Mutations in a minibinder against a DUF5640 protein

The target is a DUF5640 domain-containing protein from Bacillota.

Target sequence: MTLATLLLALVGCGAGNIYGAWQAQAMDGLVFEFEKDGGFSVRQPDDPGNVLRGSYTLVGEAGIEILLEGGEERFSGTYAIASGELVLILSGERQYFSRYRG

Starting binder: LEELLRIFDYRARILEEAGFESPELEEFKRIVEEIKRLAAEGSEEAAREVERLANEAMGMMFRLILEHGRRASQ

Folding the sequences together gives this model.
């Protein structure tokens, strides 16, 4: 019995992962971006060439740590994704994001 | 909260040490001190204001870092 179940390799990506760009509902609409390689960035939509960079690490089931480039600012917290919304609790402060498409 | 306030104080200090000057940086520092004052009061009303100000300050911090980077690249 050979089954046509060969689509699994292309279906693993979804709205339930943190990768990609997210726009904050607060903070003047700052865009956070999480790269698959651990890169993190922040930018304003109206000045996209000016980028604050850093890195992030996923810890356990829902933990996240974000480190800003060149500094000692470590934000520790949790994240959750549902229905195209990202909720980050960073150092105790809850922030809401939606997918950013430019 | 205490971790976040340490982060805010740290960033304000390094921006000043780098010679960055801005009315927004002075406002950020004022807000951080207000958060500390309200947190020491401990009332329910003060706690709600702390949350509001902390969210505002976080946005201000990121904008200040971006502005400093923009000026340094010119």
């Amino acid at each position: 019995m050979t089954l046509a179940t060969l689509l699994l390799a292309l279906v693993g990506c979804g709205a339930g992962n943190i990768y990609g760009a997210w726009q904050a509902q607060a903070m003047d609409g700052l865009v956070f971006e999480f790269e698959k390689d651990g890169g993190f960035s922040v930018r304003q939509p109206d000045d996209p060439g000016n980028v604050l960079r850093g890195s992030y690490t996923l810890v356990g089931e829902a933990g996240i740590e974000i480190l800003l480039e060149g500094g000692e600012e470590r934000f520790s917290g949790t994240y959750a994704i549902a229905s195209g919304e990202l909720v980050l609790i960073l150092s105790g402060e809850r922030q809401y994001f939606s997918r950013y498409r430019g | 909260l205490e971790e976040l306030l340490r982060i805010f104080d740290y960033r304000a200090r390094i921006l000043e040490e780098a010679g960055f000057e801005s009315p927004e940086l002075e406002e950020f520092k004022r807000i951080v001190e207000e958060i500390k004052r309200l947190a020491a009061e401990g009332s329910e009303e003060a706690a709600r204001e702390v949350e509001r100000l902390a969210n505002e300050a976080m946005g201000m911090m990121f904008r200040l870092i971006l502005e400093h980077g923009r000026r340094a690249s010119q």

All structures and changes in binding described here are computed predictions, not measurements.

1. The starting binder, the first template, takes two mutations: glutamate 3 to arginine (helix 1) and glutamate 67 to glutamine (helix 3). Glu3 grazes target Arg74, Ser76 and Ser91, and Glu67 grazes target Asn50. The modelled interface deteriorates sharply, so the template stays. Neither replacement makes steady contact, and binder Tyr10 loses its hydrogen bond to the target's Glu72 backbone. Such peripheral contacts hardly explain the drop.

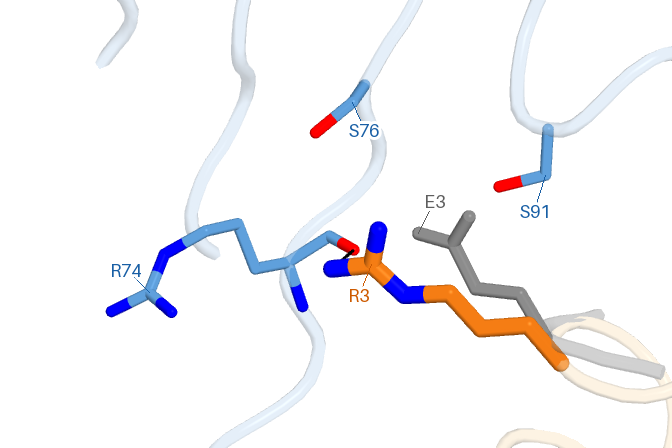
Glutamate 3 to arginine beside target Arg74, Ser76 and Ser91, with the old side chain gray, the new orange and target residues blue. Dashes in these pictures mark polar contacts in a single prediction; some don't hold up in repeat predictions, and the text doesn't count them.

2. This variant changes arginine 11 to glutamate, methionine 61 to isoleucine and leucine 66 to phenylalanine. Arg11 forms a salt bridge with target Glu73, Met61 meets target Phe75, and Leu66 lies against target Arg43, Asn50, Val51 and Leu52. Binding becomes far less likely, by the model. No reliable placement emerges; repulsion between binder Glu11 and target Glu73 is one possible cause.

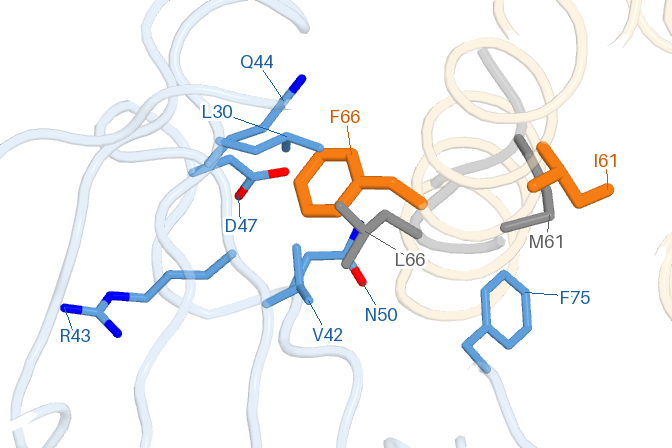
Leucine 66 to phenylalanine and methionine 61 to isoleucine, with target Val42, Arg43, Asn50 and Phe75.

3. The mutations are glutamate 3 to proline, phenylalanine 62 to glycine and isoleucine 65 to valine. Glu3 is peripheral, Ile65 touches target Leu52, and Phe62 occupies a hydrophobic patch of target Met27, Leu30, Phe32, Val42, Leu52, Leu68 and Phe75. The modelled interface deteriorates greatly. The binder's position becomes uncertain, plausibly because glycine leaves the patch empty and weakens the helix.

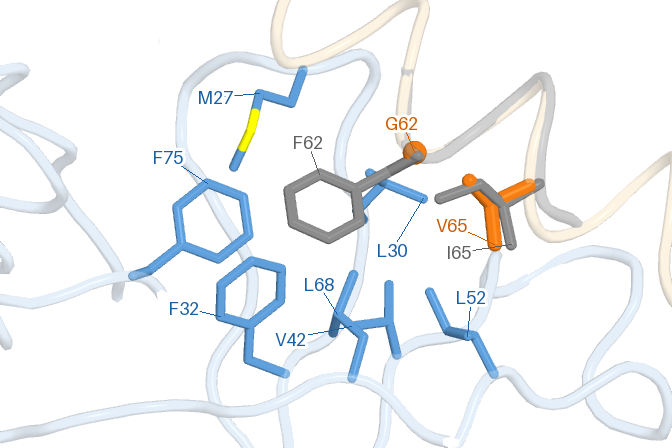
Phenylalanine 62 to glycine and isoleucine 65 to valine, overlaid on the template's pose near target Phe32, Val42 and Leu52.

4. Next come isoleucine 14 to methionine and glycine 59 to valine. Ile14 has no lasting target contact, while Gly59 skims target Met27 and Leu30. By the model, this variant is much less likely to bind. Val59 presses against target Met27, while binder Ile7 leaves target Phe75 and binder Asn55 loses its hydrogen bond to target Glu93. The added bulk may displace the helices.

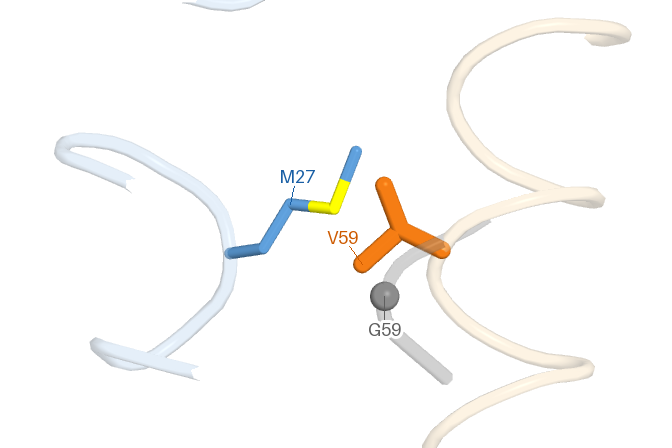
Glycine 59 to valine, beside target Met27.

5. Glutamate 3 to proline returns, with methionine 58 to glutamate. Met58, on helix 3, rests against target Met27, Glu93 and Gln95. The modelled interface deteriorates. Pro3 makes no steady contact, and Glu58 hydrogen-bonds to target Gln95 but gives up methionine's packing. A carboxylate probably suits this partly hydrophobic site poorly, especially near target Glu93.

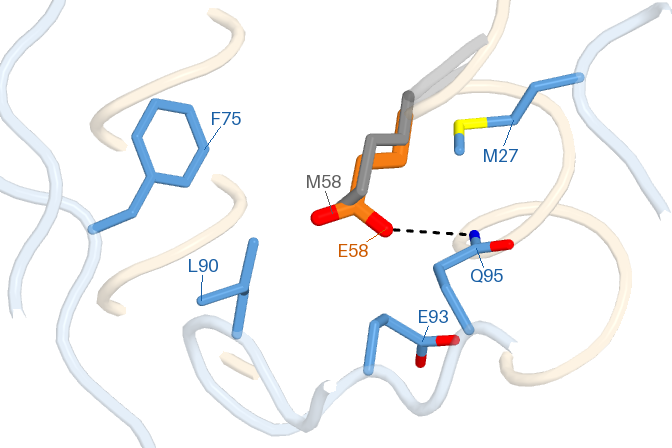
Methionine 58 to glutamate, with target Met27, Glu93 and Gln95.

6. Arginine 11 to asparagine and phenylalanine 62 to valine alter the partner of target Glu73 and the ring in the hydrophobic patch. A large deterioration of the modelled interface follows. No dependable pose remains. Asparagine cannot form the salt bridge and valine is probably too short to fill the patch, but their effects are not separated.

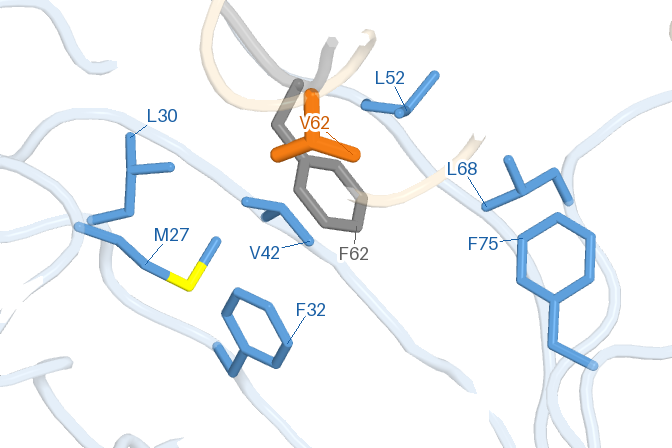
Phenylalanine 62 to valine, among target Leu30, Phe32, Val42 and Leu68.

7. This variant pairs methionine 58 to valine with arginine 70 to tyrosine. Met58 lies between target Met27 and Glu93; Arg70 only brushes target Asp47 and Asn50. The model finds binding far less likely. It cannot place the binder with confidence, perhaps because valine lacks methionine's reach and is less suited to a helix.

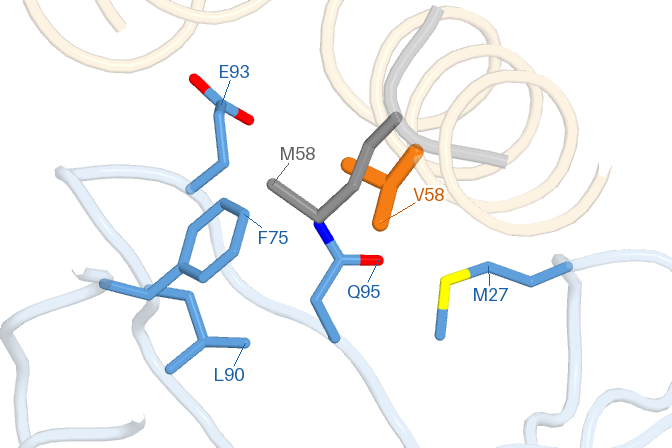
Methionine 58 to valine, with target Met27, Phe75 and Leu90.

8. The mutations are methionine 58 to phenylalanine, at the same site, and glycine 69 to lysine, where glycine scarcely meets target Asn50. The modelled interface improves, and this variant becomes the template. Phe58 keeps methionine's partners and also reaches target Phe75 and Leu90, while Lys69 lies along target Val51 and Leu52. Both probably bury more nonpolar surface. Binder Glu51 also no longer sits close to the like-charged target Glu93.

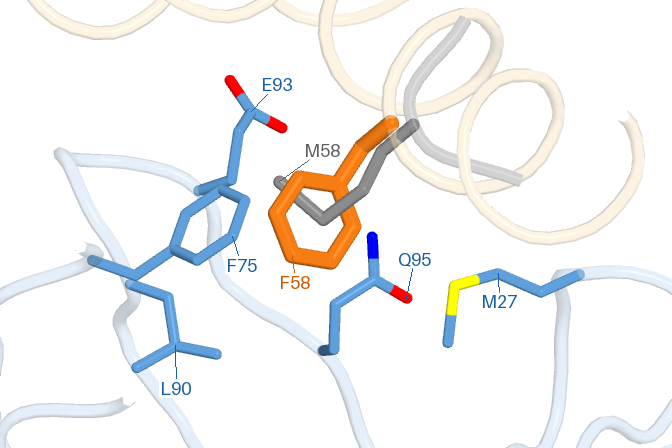
Methionine 58 to phenylalanine, with target Met27, Phe75, Leu90 and Glu93.

9. Phenylalanine 58 to tyrosine and phenylalanine 62 to tyrosine add hydroxyls to both packed rings. They accompany arginine 63 to lysine, at a salt bridge with target Asp28. This variant is less likely to bind, by the model. Lys63 preserves the bridge, but Tyr58 loses target Met27 and Gln95, and Tyr62 trades target Leu52 and Phe75 for Met27. The hydroxyls may fit poorly in these nonpolar surroundings.

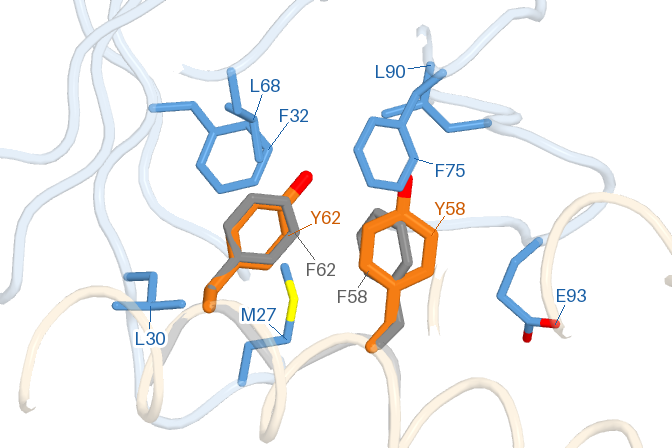
Phenylalanine 58 and phenylalanine 62 to tyrosine, with target Met27, Phe32, Phe75 and Leu90.

10. Phenylalanine 62 to glutamine comes with arginine 63 to alanine. Phe62 fills the hydrophobic patch, and Arg63 contacts target Asp28 and Leu30. The modelled interface deteriorates severely. The binder finds no settled position, presumably because a polar amide replaces the ring just as the neighbouring salt bridge is removed.

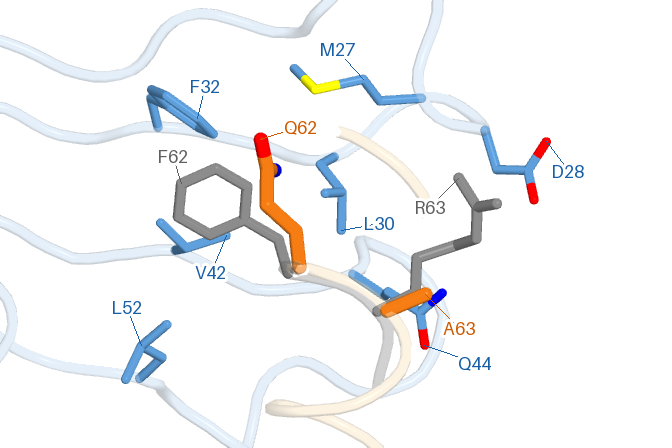
Phenylalanine 62 to glutamine and arginine 63 to alanine, overlaid on the template's pose near target Asp28, Leu30 and Phe32.

11. Glycine 59 to valine, near target Met27 and Leu30, is combined with phenylalanine 62 to glutamate in the adjoining patch. By the model, binding is much less likely. No pose is convincing. Burying a charge among hydrophobic residues should be costly, although Val59 may contribute, as in variant 4.

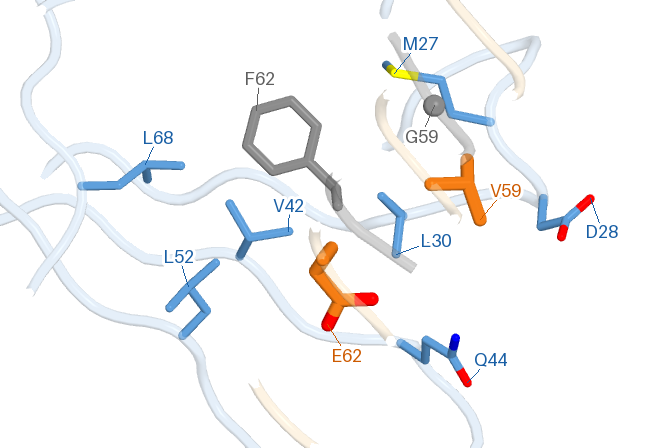
Phenylalanine 62 to glutamate and glycine 59 to valine, with target Met27, Leu30 and Val42.

12. The mutations are tyrosine 10 to asparagine and asparagine 55 to serine. In the template, Tyr10 lies along target Gly71, Glu72 and Glu73, and Asn55 makes backbone-mediated hydrogen bonds with target Glu93 and Arg94. The modelled interface improves, giving a new template. Asn10 only grazes target Glu72, but Ser55 hydrogen-bonds to target Glu93 and Gln95, and binder Lys69 gains a salt bridge with target Glu69. The compact serine may fit this polar strand better.

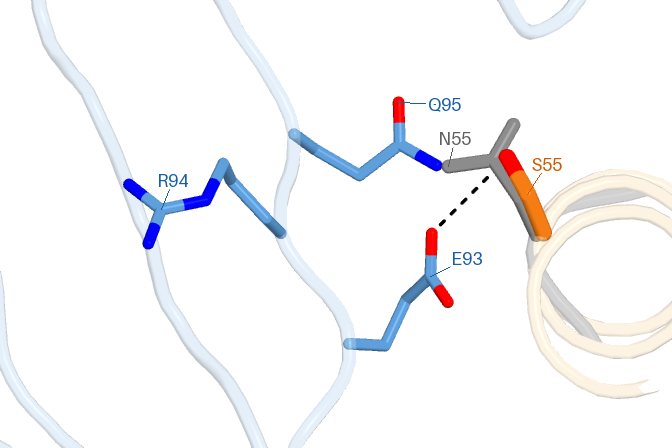
Asparagine 55 to serine, with target Glu93, Arg94 and Gln95.

13. Asparagine 10 to tyrosine, glutamate 21 to arginine and methionine 61 to phenylalanine come together. Asn10 skims target Glu72, Glu21 sits in a loop without steady target contact, and Met61 touches target Phe75. The variant is more likely to bind, by the model, and becomes the template. Tyr10 again covers target Glu72 and Glu73, Phe61 spans target Leu68, Glu73 and Phe75, and Arg21 stays free. Broader aromatic packing is a likely reason, though no mutation is isolated.

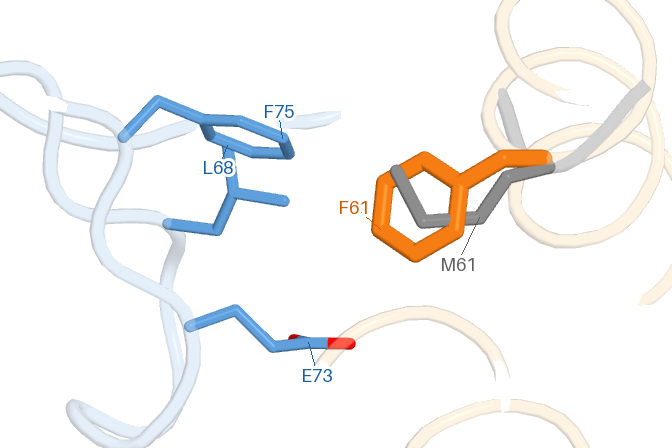
Methionine 61 to phenylalanine, with target Leu68, Glu73 and Phe75.

14. This variant carries leucine 4 to isoleucine, arginine 11 to phenylalanine and leucine 66 to glutamine. Leu4 touches target Phe75 and Ser91, Arg11 pairs with target Glu73, and Leu66 nestles between target Arg43 and Leu52. The modelled interface deteriorates drastically. Its geometry is uncertain, perhaps because the salt bridge and leucine's hydrophobic packing go together.

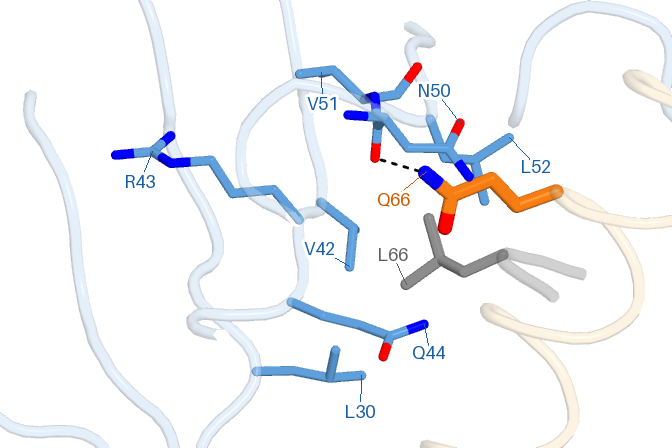
Leucine 66 to glutamine, with target Arg43, Asn50, Val51 and Leu52.

15. Glutamate 3 to glutamine, at the rim near target Arg74, joins phenylalanine 58 to tryptophan, where the ring stretches from target Met27 to Leu90. The model rates binding less likely. Gln3 makes no steady contact, Trp58 loses target Met27 and Gln95, and binder Phe62 leaves target Leu68. Tryptophan may be too large to sit as phenylalanine does.

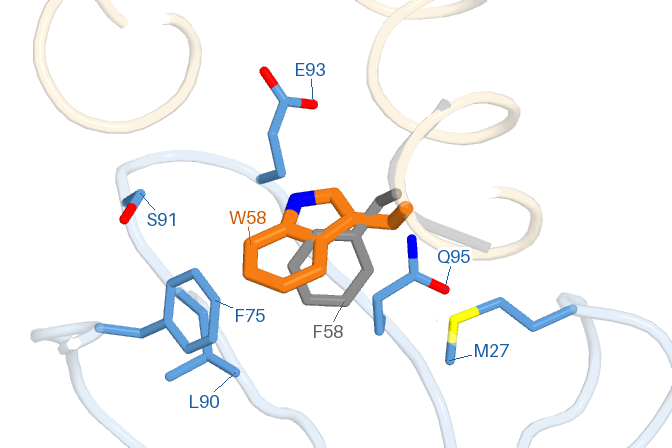
Phenylalanine 58 to tryptophan, with target Met27, Phe75, Leu90 and Gln95.

16. Leucine 4 to isoleucine, beside target Phe75 and Ser91, is paired with leucine 66 to tryptophan, beside target Val51 and Leu52. The modelled interface deteriorates sharply. Ile4 keeps its partners, but Trp66 abandons target Val51 and Leu52 for Leu30, Val42 and Gln44. Binder Ser55 loses its hydrogen bonds and binder Phe62 leaves target Phe75, suggesting that the bulky ring shifts helix 3.

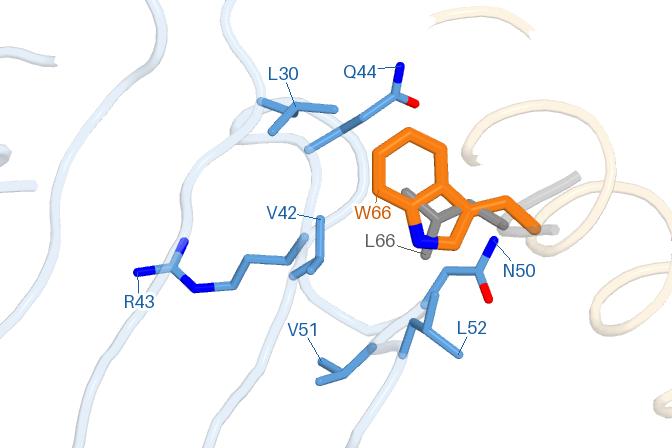
Leucine 66 to tryptophan, with target Val42, Gln44, Val51 and Leu52.

The best design is variant 13, which the model finds far more likely to bind than the start. It carries Arg21, Ser55, Phe58, Phe61 and Lys69, with Tyr10 restored.

Final binder: LEELLRIFDYRARILEEAGFRSPELEEFKRIVEEIKRLAAEGSEEAAREVERLASEAFGMFFRLILEHKRRASQ

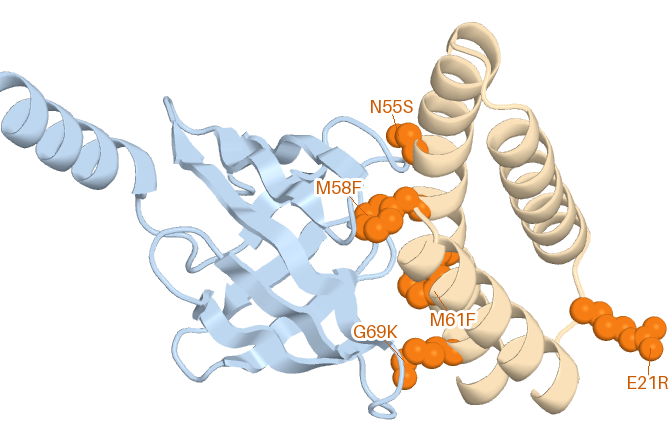
The final complex, with the target pale blue, the binder pale orange and side chains that differ from the start as orange spheres.

The predictions favor a hydrophobic helix 3 face against the target's strands: phenylalanine at binder positions 58, 61 and 62, leucine at 66, and Leu4 and Ile7 from helix 1 helping to cover target Phe75. Around this core, they favor positive side chains at binder positions 11, 63 and 69, facing target Glu73, Asp28 and Glu69, and a small hydrogen-bonding residue at 55. Because mutations always come in groups, each preference is an inference. The predictions disfavor shortening the side chains at 58 and 62 or making them polar, oversized rings at 58 and 66, valine at 59, and losing the charge at 11.